# Mutating a minibinder against a MoaC/MOSC-domain protein

The target is the molybdenum cofactor biosynthesis protein MoaC/MOSC-domain-containing protein from the Terrabacteria group.

Target sequence: MPGQVAAVSRNEVYSFSKPNRDSITLLAGLGVEGDVHAGETIRHQFRMTYEPDLPNLRQVHLMHEELFDELALKGFKVSAGQLGENITTRGVDLLGLPTGALLHLGEQAMLEVTGLRNPCSKINDFRKGLLGEVFAMNPLSGEFIFKCGVMAVVRRGGTVRPDDSIRVEPPPLPHRPLERV

Starting binder sequence: MLLLERRYFSGDIEESYFVFWDDDGKVIGLFIVRRRNGRIIDVREVEVPEDIKSIEEADAYIERLRQ

Here is the predicted structure of the unmutated complex.
């Protein structure tokens, strides 16, 4: 079964959660039209102190809806847009995508997946205890698990709506797993 | 810097400290991993009671935990 857009979200004001919309428009090189973060560079004070030349690889934030089902089983009720994502997906293994994978959304829009979303302390402000469900260490392997979704850049613009198809086009070999961006 | 890692060795034990920050400089996790002969023998997440806003502060906090 092909992947689908489950929801789209944007906010004109700074807020952790984003309200769902009937559609969003992606702008090549910029992000989500009308979203408060469209066109922004990464200008966080702490990150700029240590990584001042970091390019903006975080134009669109995506999360898979299946994560919310997992969280519900653990007693955390989370719905689309509440963790700040612009696009909620169904039927796409977002966290397992290789870096540089292309996501074709509906008829025209295309995203390039750039990395994992860095976890944010605001996740616990939204729901106490939730951060530990989306950011943890595997005690058997010693690897850290990041489930806060993926970041992407807009390669081709277009309007995206719920129920639009999502087709994954992998990047050329060799593949690299996603890292935080 | 989103991650600081420090490693310490005592005999056959390797003790690794990991400090993670969000983009706003809030610590979102501090983990201690102990290994013997390459195998994990203990993993602990430490609750950080104060804001650690620099590498220097992180190193000082790690030293307090090691005592």
């Amino acid at each position: 079964m092909p992947g689908q857009v489950a929801a789209v979200s944007r906010n004109e004001v700074y807020s952790f959660s984003k309200p769902n919309r009937d559609s969003i428009t992606l702008l090549a090189g910029l992000g989500v039209e009308g979203d408060v973060h469209a066109g922004e560079t990464i200008r966080h004070q702490f990150r700029m102190t240590y990584e001042p030349d970091l390019p903006n690889l975080r134009q669109v934030h995506l999360m898979h809806e299946e994560l919310f089902d997992e969280l519900a089983l653990k007693g955390f009720k989370v719905s689309a847009g509440q963790l700040g994502e612009n696009i909620t997906t169904r039927g796409v293994d977002l966290l397992g995508l290789p870096t540089g994978a292309l996501l074709h959304l509906g008829e025209q829009a295309m995203l390039e997946v750039t990395g994992l979303r860095n976890p944010c302390s605001k996740i616990n402000d939204f729901r106490k205890g939730l951060l530990g469900e989306v950011f943890a260490m595997n005690p058997l392997s010693g690897e850290f698990i990041f489930k806060c979704g993926v970041m992407a850049v807009v390669r081709r613009g277009g309007t995206v709506r719920p129920d639009d198809s999502i087709r994954v086009e992998p990047p050329p070999l060799p593949h690299r797993p996603l890292e935080r961006v | 810097m989103l991650l600081l890692e420090r490693r310490y060795f005592s005999g056959d034990i390797e003790e690794s400290y990991f400090v993670f920050w969000d983009d706003d400089g809030k610590v979102i996790g501090l983990f201690i991993v102990r290994r013997r002969n390459g195998r994990i023998i203990d993993v602990r997440e430490v609750e950080v009671p104060e804001d650690i806003k620099s590498i220097e502060e992180a190193d000082a906090y790690i030293e307090r935990l090691r005592q």

All structures and binding effects described here are computed predictions, not measurements.

## 1. L2R and D22W

Binder L2, in a loop, rests against the target's R47 and N118. Binder D22, on strand 2, touches target C120 and hydrogen-bonds to S121, including its backbone.

The mutant is predicted to bind far more weakly, and the starting design remains the current lead. The model cannot place it reliably on the target. Tryptophan lacks aspartate's hydrogen-bond acceptors, and the new arginine may repel target R47, so either mutation could be responsible.

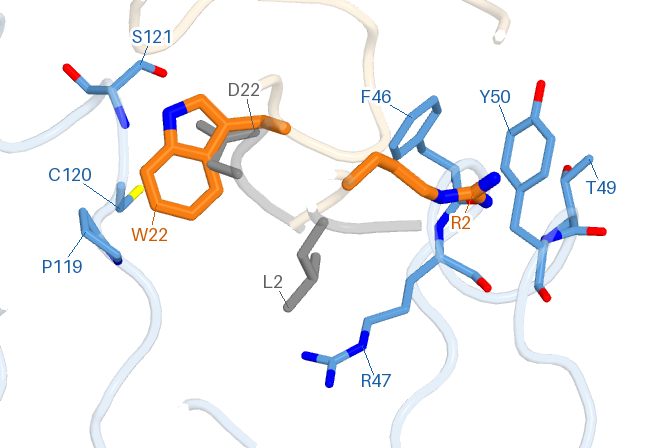
D22W and L2R are laid onto the earlier design's pose near target R47, C120 and S121, with old side chains gray, new ones orange and target residues blue. These views use one predicted model apiece and draw its polar contacts as dashes; the text follows the consensus of the predictions, so the two can differ.

## 2. F18M and K53L

On binder strand 2, F18 lies against the target's F144, while the binder loop residue K53 only grazes target F46.

Predicted affinity decreases, and the pair is dropped. M18 still reaches F144, but L53 has no lasting contact. Among other shifts, binder F20 loses target F146, and binder L2 and W21 lose their interactions with target N118. A flexible methionine may suit F144 less well than a flat ring does, although K53L could also contribute.

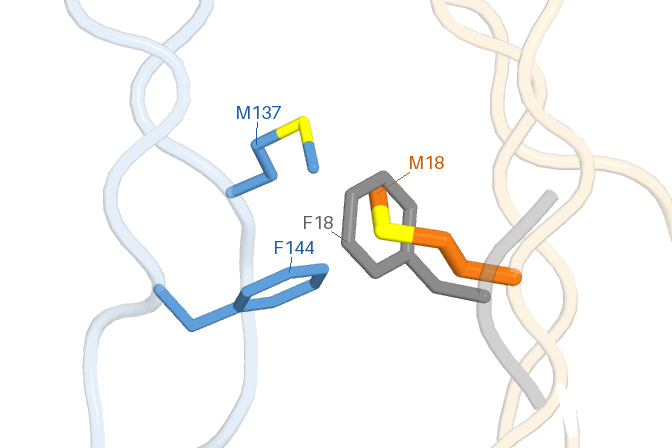
F18M is shown with target M137 and F144.

## 3. D22K and R35K

This mutant replaces binder D22, the hydrogen-bond partner of target S121, and binder R35, which brushes target S141 and G142 from strand 3.

The pair is predicted to destabilize the complex severely and is discarded. No dependable binding geometry emerges. R35K preserves charge, whereas D22K reverses it near target K122. Like tryptophan, lysine cannot accept hydrogen bonds through its side chain, which makes the loss of D22 the likelier cause.

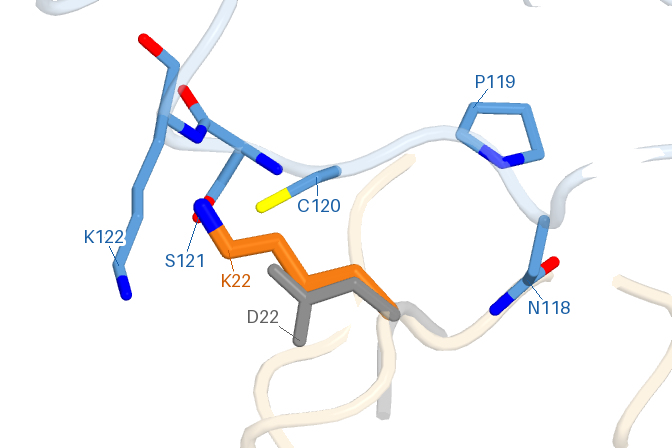
D22K is laid onto the earlier design's pose beside target C120, S121 and K122.

## 4. K26E and S54L

Both positions lie in binder loops. K26 leans on the target's S121, and S54 makes glancing contact with target Y50.

Predicted affinity is essentially unchanged, so the current lead stays. E26 only skims S121, and L54 remains at the fringe of Y50. Tolerance of both a charge reversal and a larger hydrophobic residue suggests that these positions are peripheral.

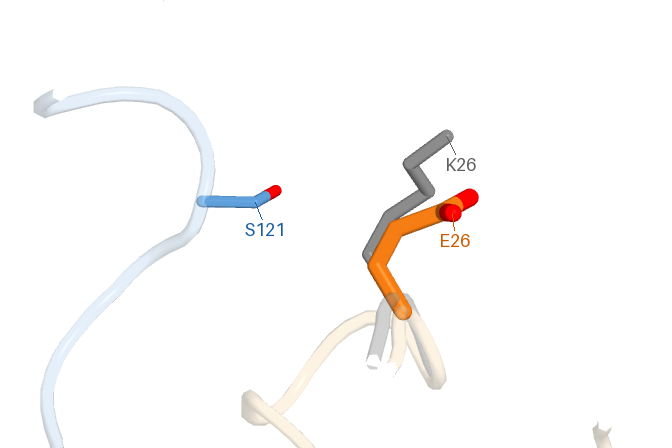
K26E is shown beside target S121.

## 5. D24N and R35E

Binder D24 forms a salt bridge from its loop to the target's K122. Binder R35 lightly touches target S141 and G142.

The mutations are expected to reduce affinity sharply, and neither is kept. The mutant's position on the target becomes uncertain. Asparagine is close to aspartate in shape but neutral, so losing the attraction to K122 is a plausible cause. This mutant alone cannot exclude an effect of R35E.

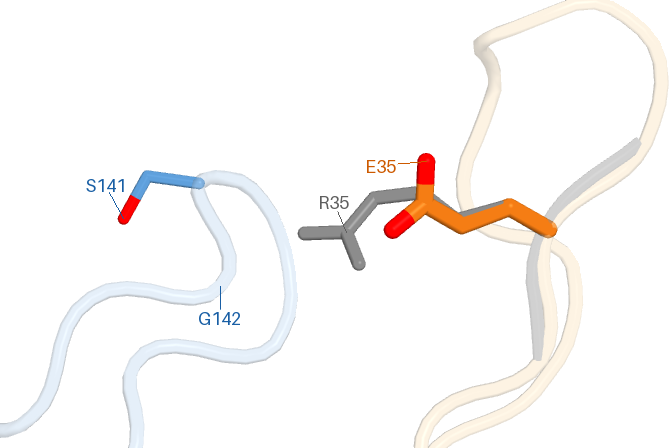
R35E is laid onto the earlier design's pose near target S141 and G142.

## 6. F20W and D23N

From binder strand 2, F20 nestles among the target's F135, F144, F146 and R180. In the nearby loop, binder D23 forms salt bridges with target R47 and R58, hydrogen-bonds to N118 and touches H44.

This mutant is predicted to bind more weakly and is set aside. W20 keeps the same partners. N23 still touches H44 and hydrogen-bonds to R47 and N118, but the salt bridges are gone. Neutral hydrogen bonds may be a poor substitute for a negative charge beside arginines, though the bulkier ring at position 20 may carry its own cost.

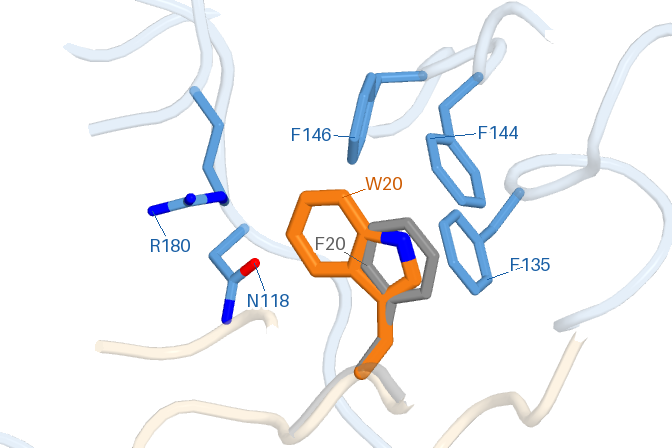
F20W is shown among target F135, F144, F146 and R180.

## 7. V27L and V43A

Binder V27 sits in a loop without a persistent target partner. Binder V43, on strand 4, contacts the target's M137 and P139.

Together the mutations are predicted to stabilize the complex, and this mutant becomes the current lead. L27 stays off the interface, and A43 retains only P139. Binder M1 gains target N118, P119 and F146, while binder L2 loses N118 and binder F20 loses F146 and R180. These exchanges offer no clear explanation. The smaller alanine may let the binder settle differently, or the leucine may affect its fold.

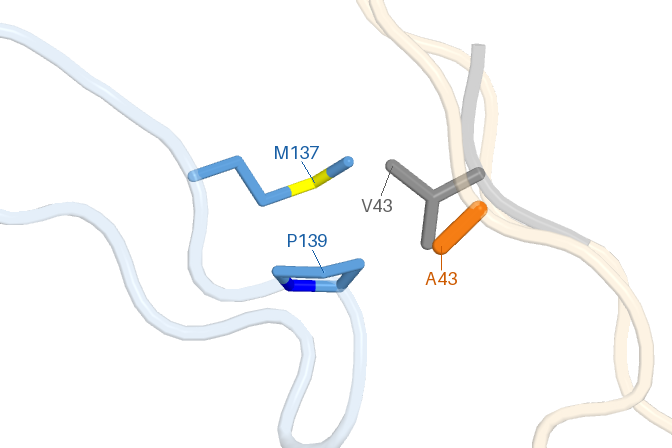
V43A is shown with target M137 and P139.

## 8. M1Y and R44L

In the current lead, the binder's N-terminal M1 lies against target N118, P119, F146 and R180. Binder R44, on strand 4, grazes target M137.

The mutant is predicted to bind about as tightly as the current lead and is not adopted. Y1 gives up the methionine's partners and only brushes target E51, while L44 remains marginal to M137. Binder F20 recovers F146 and R180, and binder W21 hydrogen-bonds through its backbone to N118. Other residues thus seem able to make up for M1.

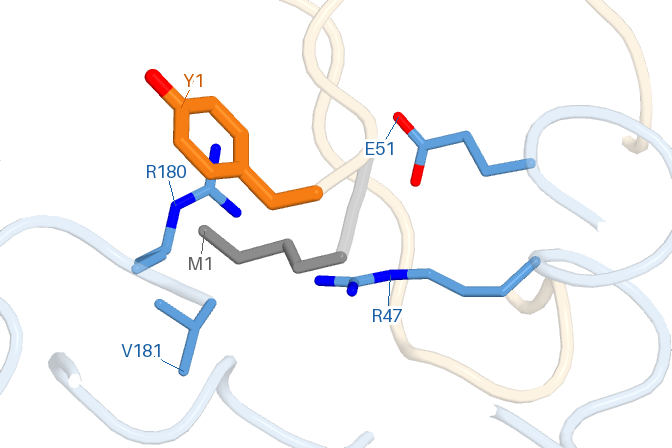
M1Y is shown near target R47, E51 and R180, with the old binder laid onto the new pose.

## 9. G25A and R35E

The binder loop residue G25 just reaches the target's F46, and binder R35 just reaches target S141.

The pair is expected to reduce affinity, so the current lead stands. Neither new residue maintains a target contact, but such faint losses explain little. Glycine permits backbone angles that are unfavorable for alanine, so G25A may strain the loop that carries binder D23 and D24.

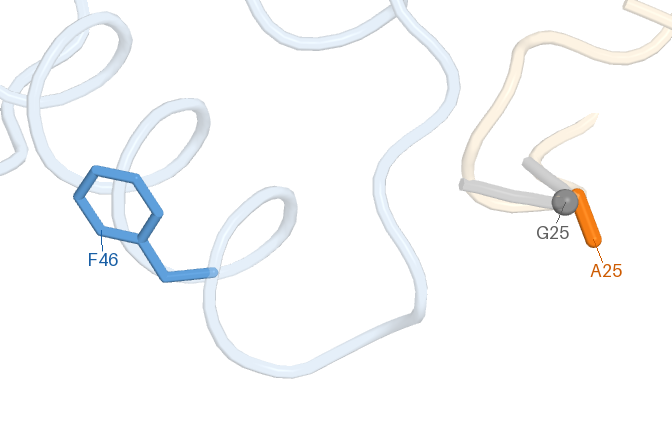
G25A is shown near target F46.

## 10. L3A and R35E

Here the charge reversal at binder R35, on the edge of target S141, accompanies a mutation of binder L3, a strand 1 residue with no regular target contact.

Predicted affinity holds roughly level, and neither mutation is carried forward. A3 skims target R180, and E35 has no stable partner. Binder F20 again takes over target F146 from binder M1. Unless L3A masks a penalty, R35E is tolerated, which points to D24N and G25A as the likelier causes of the predicted losses in mutants 5 and 9.

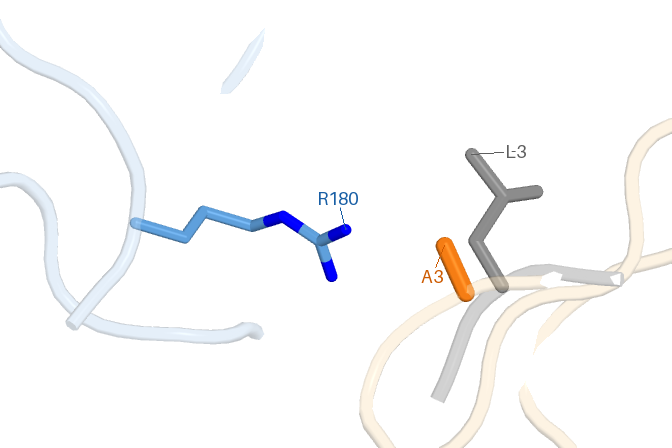
L3A is shown near target R180.

## 11. L4H and E45R

Binder L4 lies on strand 1 and binder E45 on strand 4. Neither engages the target consistently.

Predicted affinity increases, making this mutant the current lead, with V27L and V43A retained. H4 remains out of contact, but R45 lies against target F135 and hydrogen-bonds to its backbone. Binder L2 also gains target N118 and R180, and binder F20 regains F146, as binder M1 withdraws. Arginine has the reach and the donor groups to meet a backbone carbonyl, which glutamate cannot do. E45R is therefore the likelier contributor, although it is not tested alone.

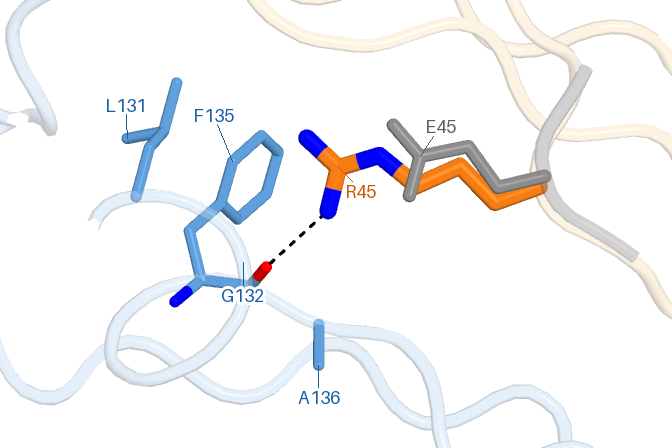
E45R is shown with target L131, G132, F135 and A136.

## 12. I32V and D42E

On binder strand 3, I32 makes only slight contact with the target's M137. Binder D42, on strand 4, has no sustained contact.

No appreciable change in affinity is predicted, and the current lead is retained. V32 still grazes M137, and E42 stays clear. Binder M1 replaces binder L2 at target N118 and binder F20 at target F146, suggesting that these arrangements are nearly equivalent.

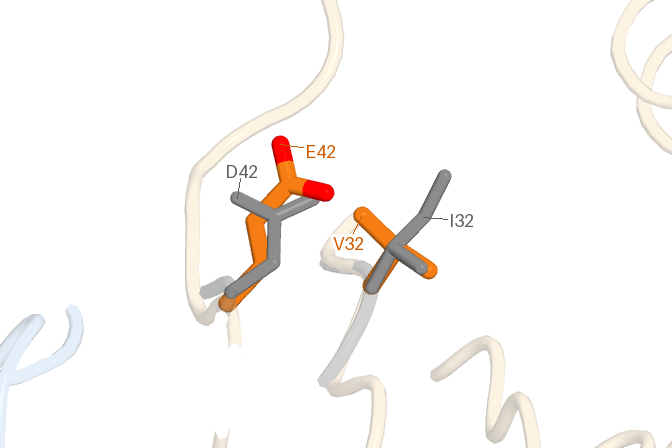
I32V and D42E are shown with no target residue close enough to be drawn.

## 13. D23S and R45A

In the current lead, binder D23 forms a salt bridge with target R58 and a hydrogen bond with N118. Binder R45 engages target F135 and its backbone.

The mutations are predicted to destabilize the complex, and both are dropped. S23 only brushes R58 and N118, and A45 loses its hold on the target. Both shorter side chains give up polar interactions, so their effects cannot be separated. As with D23N, the result fits a preference for negative charge at position 23.

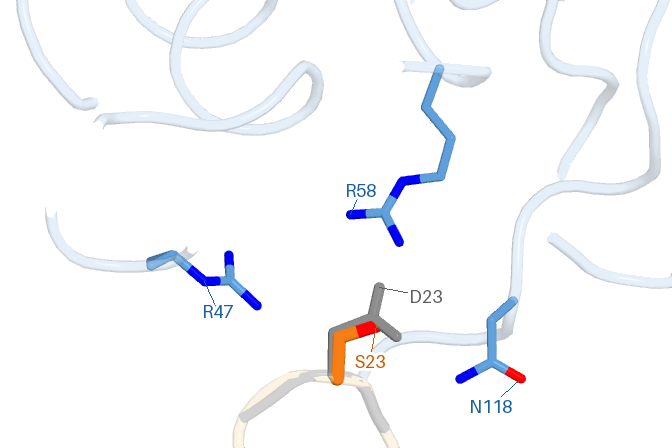
D23S is shown with target R47, R58 and N118.

## 14. I13L and S16R

Binder I13 and S16 both belong to strand 2, and neither has an enduring contact with the target.

The mutant is expected to leave affinity much as it is, so the current lead continues. L13 and R16 also find no partners. Binder M1 picks up target P119 and R180, while binder L2 and W21 release target N118. An added arginine apparently offers little where it does not meet the target.

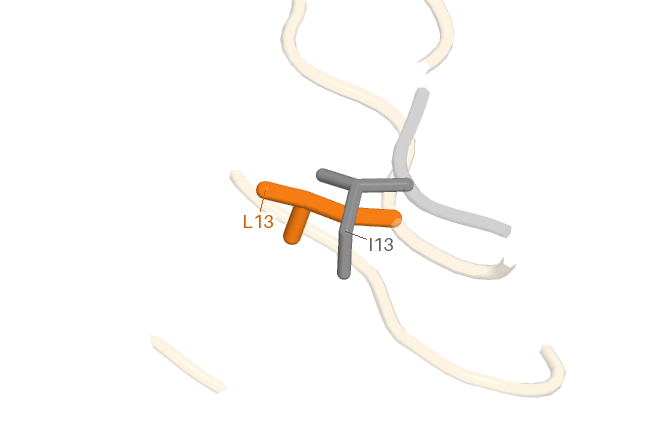
I13L is shown with no target residue close enough to be drawn.

## 15. F20L and R44K

Binder F20 contacts the target's F135, F144, F146 and R180, whereas binder R44 only skirts target M137.

Predicted affinity decreases steeply, and the mutant is not kept. L20 still touches the phenylalanines but loses R180, and K44 remains at the margin of M137. Because position 44 accepts even leucine in mutant 8, F20L is the probable cause. Leucine is hydrophobic, but it may fill this aromatic site less well than a flat ring.

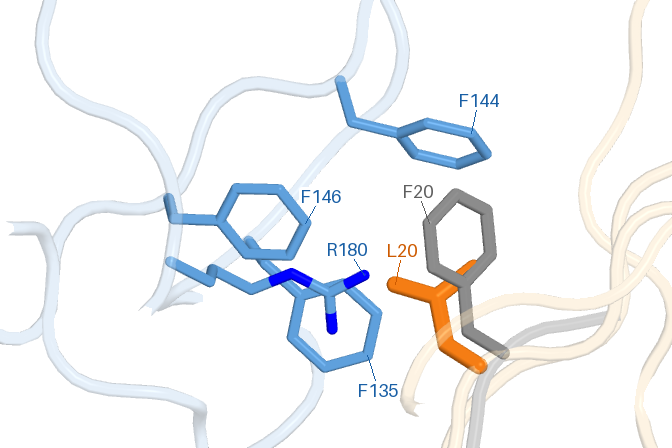
F20L is shown among target F135, F144, F146 and R180.

## 16. F20Y and I28L

Binder F20, in the target's phenylalanine cluster, is mutated along with binder I28, which rests on target P119, S121, L131 and F135 from strand 3.

This mutant is predicted to bind much more weakly, leaving the current lead in place. Y20 keeps F135 and F144 but loses F146 and R180. L28 retains the isoleucine's partners and adds C120, while binder L2 and W21 lose their hold on target N118. Tyrosine's hydroxyl may be hard to accommodate in a largely nonpolar site, and leucine's different branching may disturb the fit. Either or both could matter.

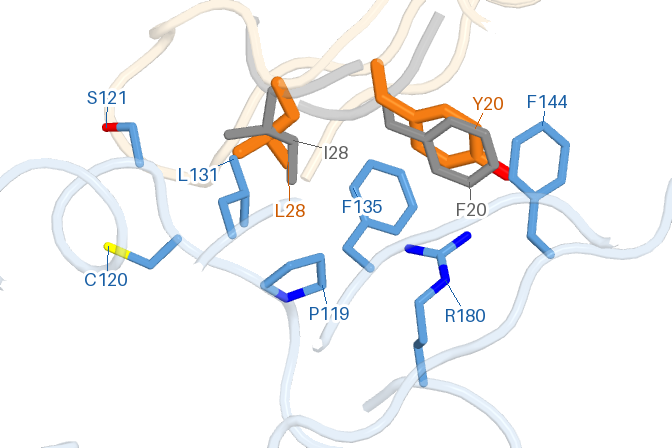
I28L and F20Y are shown with target P119, S121, L131, F135, F144 and R180.

## The final design

The best design is mutant 11, which carries L4H, V27L, V43A and E45R. It is predicted to bind more tightly than the starting design, and its interface is modelled with confidence.

Final binder sequence: MLLHERRYFSGDIEESYFVFWDDDGKLIGLFIVRRRNGRIIDARRVEVPEDIKSIEEADAYIERLRQ

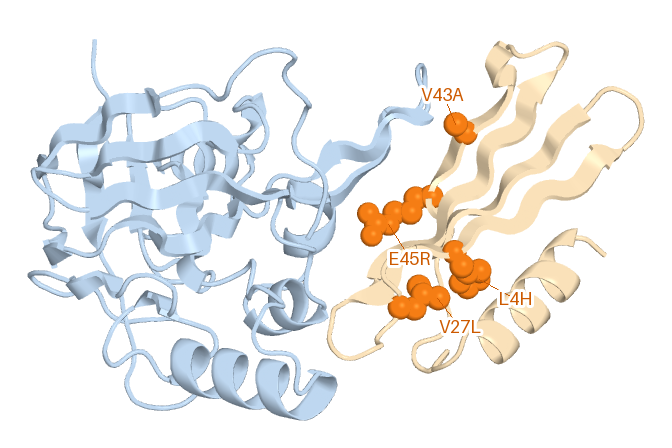
The final complex is shown with the target pale blue, the binder pale orange and side chains that differ from the start as orange spheres.

## What this target wants from a binder

The predictions favor a hydrophobic core, with binder F18, F20, I28, F31 and V33 covering the target surface around L131, F135, M137, F144 and F146. Phenylalanine appears best suited to position 20, since mutants carrying tryptophan, leucine or tyrosine there all lose predicted affinity. F31 and V33 are supported by their contacts alone.

Beside this core, the predictions favor a run of aspartates: binder D22 for target S121, D23 for target R58 and N118, and D24 for target K122, followed by a glycine at binder position 25. On strand 4, they favor a small alanine at 43 near target P139 and an arginine at 45 that reaches the backbone of target F135.

The changes to avoid are neutralizing or replacing those aspartates, substituting G25 and reshaping the core side chains. Peripheral binder positions such as 13, 16, 26, 42 and 54 appear more forgiving. Because every mutant carries a pair of mutations, each single-position preference remains an inference.